The target is an NADH:ubiquinone oxidoreductase 30kDa subunit domain-containing protein from Thermoprotei.

Target sequence: MREEEIVEELKKKLGGVLKEVKIQRARRVTIVVDREHYKEVLKALKDMGVDFLEAITGVDAGDHFEVIAHVGRDISVAVKALVPKDDPRVDSVVDIFRGAELYEREAWEMLGIIFEGNPRLRRAFLPEDWPEGVYPLRKDYRPEHPKPLR

Starting minibinder: GRGLVIVNVKVDDDDDSFSEIISFATSLAKKALKEYPDDIILVRVKEDDEEDFFLYSNDKPDRPLVIYNEENIVKLFPDVREIDK

Here is the predicted structure of the unmutated complex.
Amino acid sequence: MREEEIVEELKKKLGGVLKEVKIQRARRVTIVVDREHYKEVLKALKDMGVDFLEAITGVDAGDHFEVIAHVGRDISVAVKALVPKDDPRVDSVVDIFRGAELYEREAWEMLGIIFEGNPRLRRAFLPEDWPEGVYPLRKDYRPEHPKPLR
Amino acid sequence: GRGLVIVNVKVDDDDDSFSEIISFATSLAKKALKEYPDDIILVRVKEDDEEDFFLYSNDKPDRPLVIYNEENIVKLFPDVREIDK
Repeated sequence: MREEEIVEELKKKLGGVLKEVKIQRARRVTIVVDREHYKEVLKALKDMGVDFLEAITGVDAGDHFEVIAHVGRDISVAVKALVPKDDPRVDSVVDIFRGAELYEREAWEMLGIIFEGNPRLRRAFLPEDWPEGVYPLRKDYRPEHPKPLR
Repeated sequence: GRGLVIVNVKVDDDDDSFSEIISFATSLAKKALKEYPDDIILVRVKEDDEEDFFLYSNDKPDRPLVIYNEENIVKLFPDVREIDK
């Protein structure tokens, strides 16, 4: 299934919820949705045969967070969910892609984005004495002293 | 503590999938981890007008953490080394 066919099929199934649909370049498609539609778009992509999870990452965009799921093999589709900072939650997609668990945990640890339904939102990268509620990839993070336990 | 090794690379090809970029970054990170096994490796891949950042450690040398706010990661490390490829 080529880039244009992916875009056309998504617009047919879900066109009312897609804020942006773009062929960025050969083998790269970008989809933008509000967070409420994130899981729905990923389900549709999987049903269309775009079913390999490449990565999930979080981004602090300044006035909001983004959660980006990259799916595909030959053609990569980036599904970008817009997540409000004052309620930083989005549905987990571990029930669609089992490999999502670790990516979502890492995004939570670094940015504090909650993935509802992920069974293991716990630290994997930061030191044991890292303070609760401090997220190092947020733009407002000030690293004067990440607090060690001692 | 742990150091950070930044591996900078430019990719001229504009038809790579994201999986292909990850595989390329992973191969560079594994080479860097052989030289700096106790450090964190940040691979910066520049591709046209875009940059992707992939973070690796010897605990998980085959699966990066993909990030886009890399300046905050750099601030976590007292010792930073840059390598151009």

All structures and binding effects described here were predicted, not measured, and may be mistaken.

## Round 1: I22Y

The mutation I22Y placed a large aromatic ring in the binder's first helix, where Ile22 had rested against the target's Glu54. The modelled interface deteriorated sharply. Tyr22 still touched Glu54, but the binder's Ser19 lost its packing and backbone hydrogen bond there, suggesting that the ring crowded its neighbour.

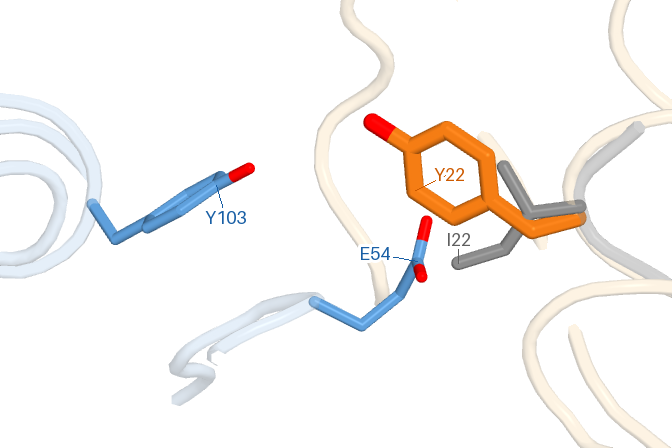
I22Y near the target's Glu54 and Tyr103, with the old side chain gray, the new one orange and target residues blue. Each close-up shows one of several predicted models, with close polar atoms joined by dashes; the text counts only contacts that most of the models share.

## Round 2: E20D and E50R

E20D shortened the binder's Glu20, which formed a salt bridge with the target's Arg27. E50R reversed the charge of Glu50, a strand residue that only grazed the target's Arg28. The pair came out ahead in the prediction and became the baseline.

Asp20 kept the salt bridge, while Arg50 brought a like charge close to Arg28, normally a liability. The binder's Ser17 and Ser19 gained contacts, though Phe18 lost some packing. The contacts offered no clear explanation, and neither mutation could be credited alone.

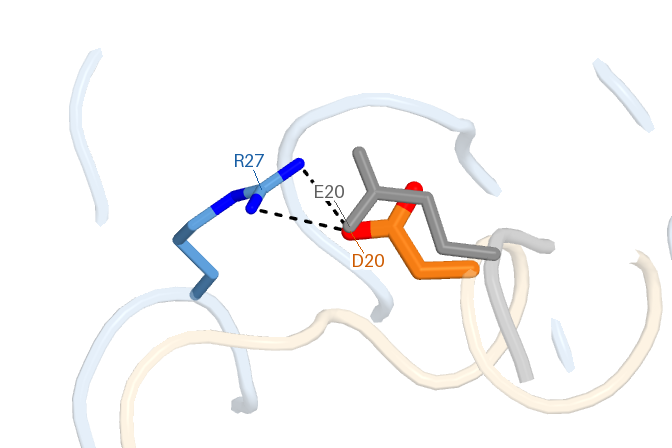
E20D beside the target's Arg27.

## Round 3: R63F

The binder's loop residue Arg63 lay against the target's Leu102 and Tyr103 and formed a salt bridge with Glu106. With R63F, the design was expected to be a much weaker binder. Phe63 made no lasting contact with the target. Arginine probably suited this spot because its long chain could pack while its charged tip reached the acid.

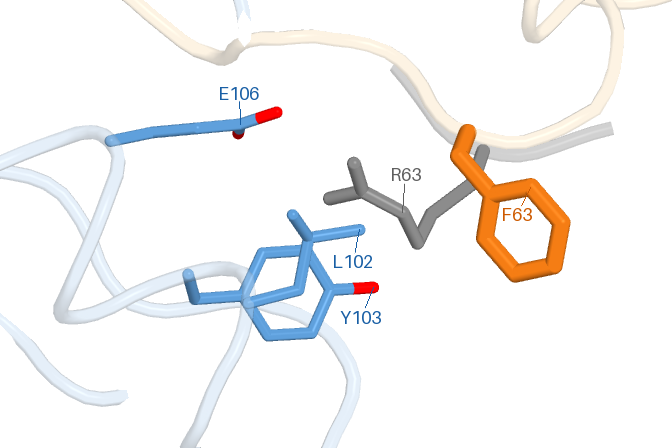
R63F with the target's Leu102, Tyr103 and Glu106.

## Round 4: S19T

S19T added a methyl group to Ser19, a first-helix residue that hydrogen-bonded to the target's Glu54, touched Arg73 and bonded through its backbone to Ser76. The variant underperformed badly in silico, and no reliable binding arrangement emerged. Threonine retains a hydroxyl, so its branched shape was the likely problem in a tight space.

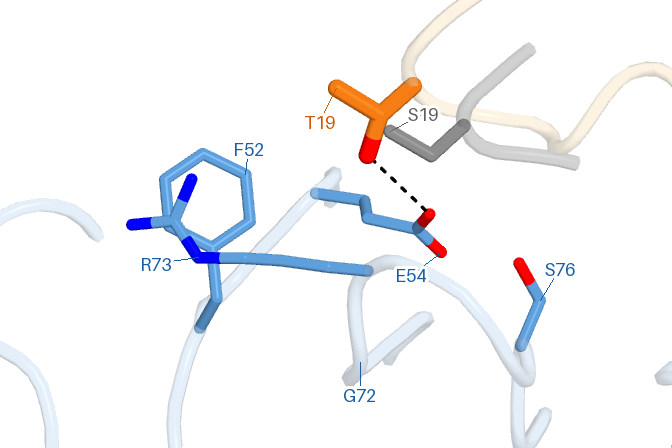
S19T among the target's Phe52, Glu54, Gly72, Arg73 and Ser76.

## Round 5: D16S

The binder's Asp16, in the loop before the first helix, bonded to the target's Arg25 and Arg28 only through its backbone. D16S replaced it with a small neutral residue. The modelled interface improved, and the mutation was carried forward.

Ser16 hydrogen-bonded to both arginines, and the binder's Phe18 and Ser19 recovered contacts with the target's Glu54, although backbone bonds to Arg25 and Ser76 were lost elsewhere. The aspartate had formed no salt bridge, and removing it may have let the loop settle more favorably.

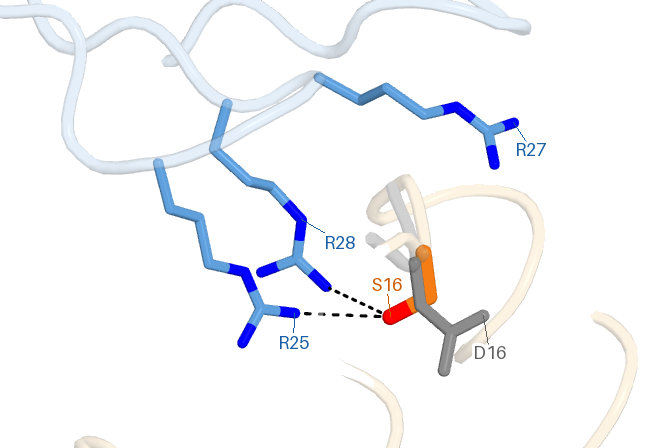
D16S near the target's Arg25, Arg27 and Arg28.

## Round 6: F18D

F18D put an acid in place of the first helix's Phe18, which packed against the target's Glu54 and His70 and made a backbone hydrogen bond to Ser76. This design fell far behind in the prediction and could not be placed on the target with confidence. Losing a hydrophobic anchor was the likely cause, perhaps compounded by repulsion from Glu54.

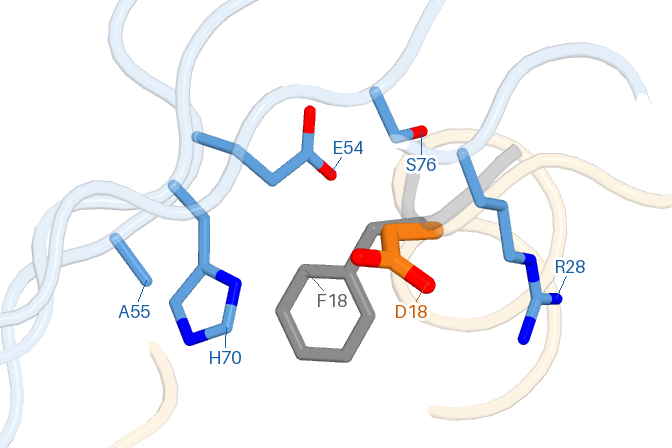
F18D with the target's Arg28, Glu54, Ala55, His70 and Ser76.

## Round 7: L65M

Leu65, in a binder loop, touched the target's Glu106 and Phe125 in the baseline. The mutation L65M gave a design expected to be a stronger binder, and it became the new baseline. Met65 kept both contacts and also reached the target's Met110. Its longer, unbranched side chain probably followed this largely nonpolar surface more closely.

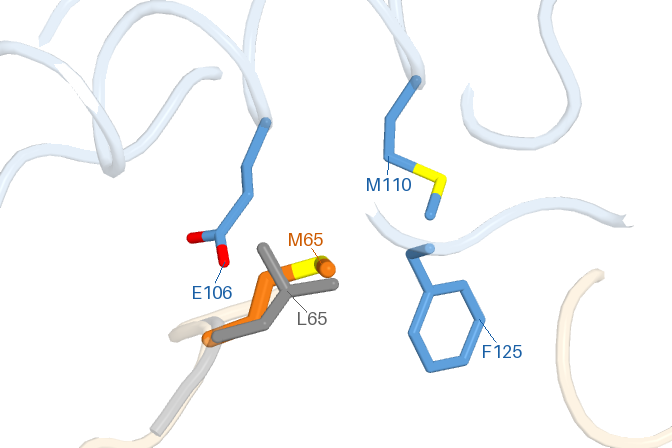
L65M against the target's Glu106, Met110 and Phe125.

## Round 8: D15Q and V66T

Two binder loop residues changed together. D15Q neutralized Asp15, whose backbone bonded to the target's Arg27, and V66T added a hydroxyl to Val66, which packed against the target's Thr57 and bonded to it through the backbone. The prediction hardly moved, so neither was kept.

Gln15 preserved the backbone bond, while Thr66 hydrogen-bonded to Thr57 and the backbone of the target's Ile56. Such bonds may only repay the cost of stripping water from a polar group.

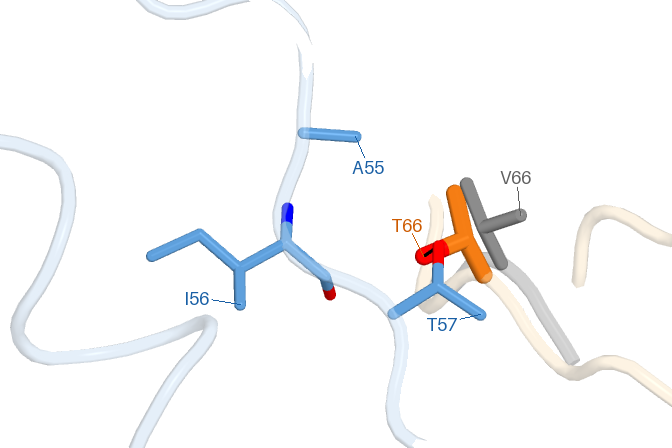
V66T beside the target's Ala55, Ile56 and Thr57.

## Round 9: L76W

L76W enlarged Leu76, which sat in the binder's second helix against the target's Trp130 and Tyr141. The variant underperformed in silico. Trp76 left Trp130 and spread across the target's Met110, Pro136, Leu137, Tyr141 and Pro148. Farther off, the binder's Tyr68 gained contacts and Asp49 lost a salt bridge to the target's Arg25. The rigid ring may have shifted the binder instead of simply filling space.

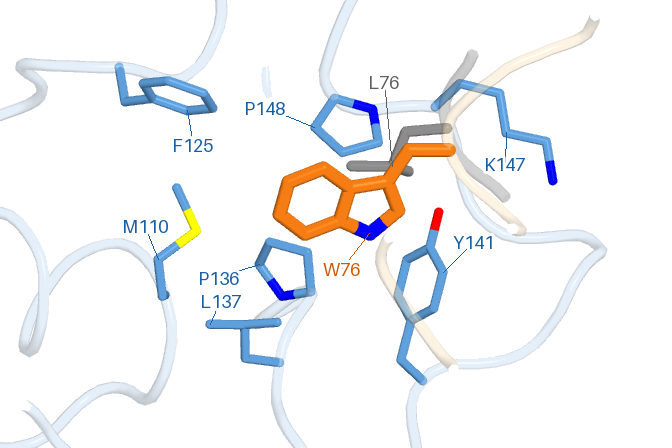
L76W among the target's Met110, Phe125, Pro136, Leu137, Tyr141, Lys147 and Pro148.

## Round 10: F18H

F18H offered a smaller, polar ring where the binder's Phe18 met the target's Glu54 and His70. The modelled interface deteriorated severely, leaving no dependable placement of the binder. Aromatic character alone was apparently insufficient, pointing to a need for phenylalanine's size or hydrophobicity.

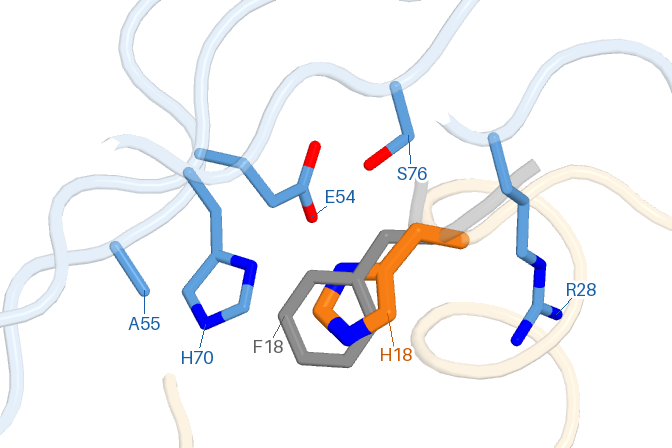
F18H with the target's Arg28, Glu54, Ala55, His70 and Ser76.

## Round 11: S16A and I21V

S16A removed the hydroxyl from the binder's Ser16, which by then held only a backbone bond to the target's Arg28. I21V trimmed Ile21, a first-helix residue that brushed the same arginine. The design came out level in the prediction and was not adopted. Ala16 made backbone bonds to the target's Arg25 and Arg28, and Val21 remained peripheral, so the serine hydroxyl seemed dispensable.

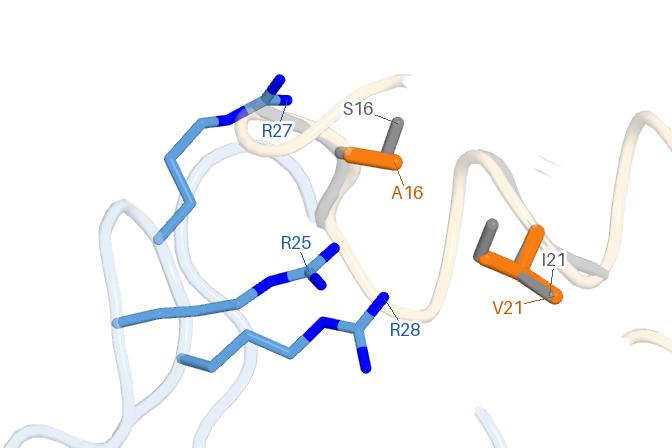
S16A and I21V near the target's Arg25, Arg27 and Arg28.

## Round 12: F18N

With F18N, a small neutral amide replaced the binder ring that packed against the target's Glu54 and His70. A far weaker binder was expected, and again no convincing complex formed. Since asparagine is uncharged, the loss of nonpolar bulk was the simplest explanation covering all three replacements of Phe18.

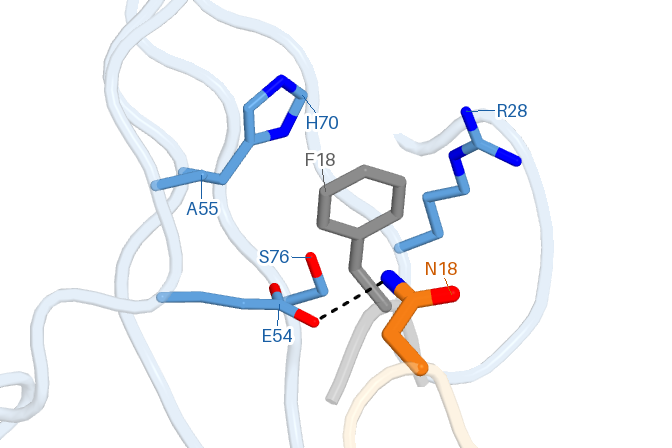
F18N with the target's Arg28, Glu54, Ala55, His70 and Ser76.

## Round 13: S16L

S16L introduced a larger hydrophobic side chain at Ser16, the binder loop residue whose backbone bonded to the target's Arg28. Performance in silico was essentially unchanged, and serine stayed. Leu16 kept that bond and added nothing. The gain in round 5 therefore probably came from removing aspartate more than from introducing serine.

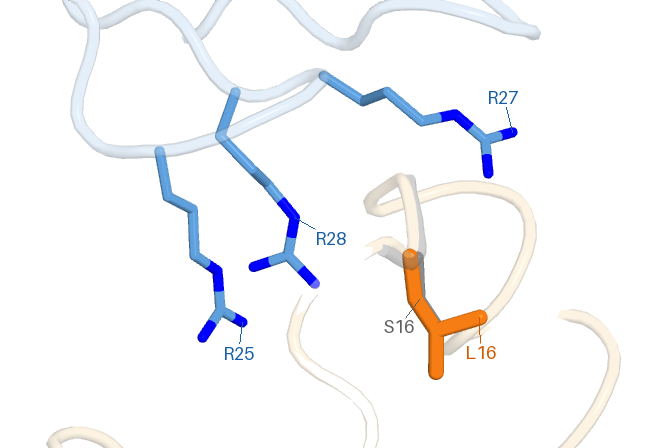
S16L near the target's Arg25, Arg27 and Arg28.

## Round 14: D14I and F77Q

D14I made the binder's Asp14 hydrophobic, and F77Q made Phe77 polar. Both were loop residues at the fringe, Asp14 skimming the target's Arg25 and Ala26, and Phe77 its Lys147 and Leu149. Together they came out far behind in the prediction.

Ile14 made a backbone bond to Arg25, and Gln77 had no persistent partner on the target. These small changes did not explain so large a loss, which could not be assigned to either mutation.

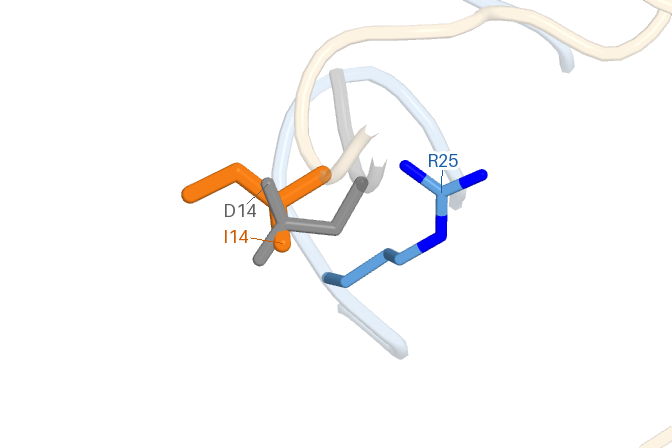
D14I beside the target's Arg25.

## Round 15: E47A and M65L

E47A removed the acid of the binder's Glu47, a strand residue that formed salt bridges with the target's Arg25 and Arg28. M65L restored leucine where Met65 packed against the target's Glu106, Met110 and Phe125. The modelled interface deteriorated greatly.

Ala47 lost contact with the target, Leu65 no longer reached Phe125, and the binder's Arg50 now lay near the like-charged Arg25. Reversing round 7 presumably cost something, but the size of the drop suggested that the lost salt bridges mattered too.

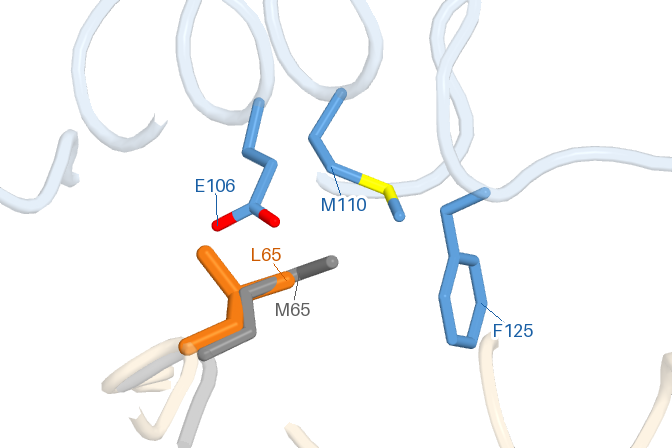
M65L against the target's Glu106, Met110 and Phe125.

## Round 16: L76R

L76R put a long, charged side chain where the binder's Leu76 met the target's Trp130 and Tyr141. The design was expected to bind about as well as the baseline, which was retained. Arg76 packed against the target's Trp130 and Pro146 and hydrogen-bonded to the backbone of Lys147. Its flexible chain probably stood in for leucine while its tip found a polar partner.

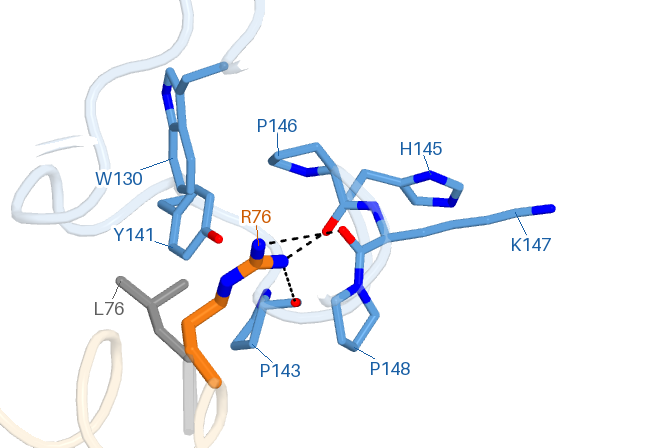
L76R among the target's Trp130, Tyr141, Pro143, His145, Pro146, Lys147 and Pro148.

## Round 17: E51T

The binder's Glu51, on a strand, had no regular contact with the target. The mutation E51T made no appreciable difference to the modelled interface and was not carried forward. Thr51 also stayed clear of the target, consistent with a position outside the binding surface.

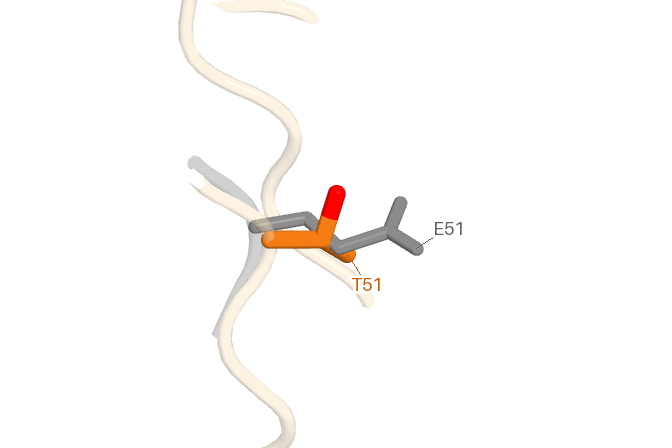
E51T, with no target residue close enough to be drawn.

## Round 18: L76Y

L76Y set a phenol ring at the binder's Leu76, next to the target's Trp130 and Tyr141. It came out behind in the prediction. Tyr76 kept both contacts, added the target's Pro143 and Leu149, and hydrogen-bonded to Tyr141. As with tryptophan, however, the binder's Tyr68 picked up contacts with the target's Ile68 and His70, hinting that a large ring at position 76 altered how the binder sat.

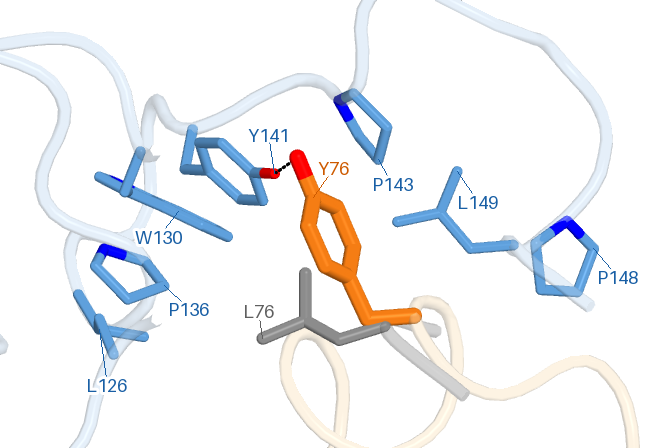
L76Y among the target's Leu126, Trp130, Pro136, Tyr141, Pro143, Pro148 and Leu149.

## The best design

The best design was the baseline from round 7, carrying D16S, E20D, E50R and L65M. It had a confidently modelled interface and was expected to be a much stronger binder than the starting design.

Final sequence: GRGLVIVNVKVDDDDSSFSDIISFATSLAKKALKEYPDDIILVRVKEDDREDFFLYSNDKPDRPMVIYNEENIVKLFPDVREIDK

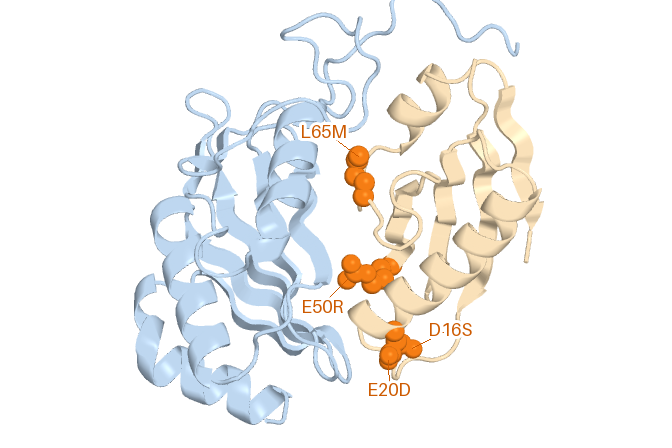
The final complex, with the target pale blue, the binder pale orange and side chains that differ from the start as orange spheres.

## What the target wants

Around the target's Glu54 and His70, the predictions favored a hydrophobic ring at binder position 18, a small serine at 19 and a compact isoleucine at 22. Polar replacements at 18, branching at 19 and tyrosine at 22 were all very costly. The target's Arg25, Arg27 and Arg28 paired with acids at binder positions 20, 47 and 49, although neutral residues were preferred to aspartate at 16, where the backbone made the lasting contact.

Near the target's Glu106, the predictions favored arginine at binder position 63 for both charge and packing, and methionine at 65 to span Met110 and Phe125. Against the target's Trp130 and Tyr141, leucine or flexible arginine suited position 76, whereas large aromatic rings fared worse despite touching more of the target. The binder's Ile67, Asn69, Asn72 and Ile73 also held the target's loop around Leu137 through packing and hydrogen bonds, but alternatives there went untested.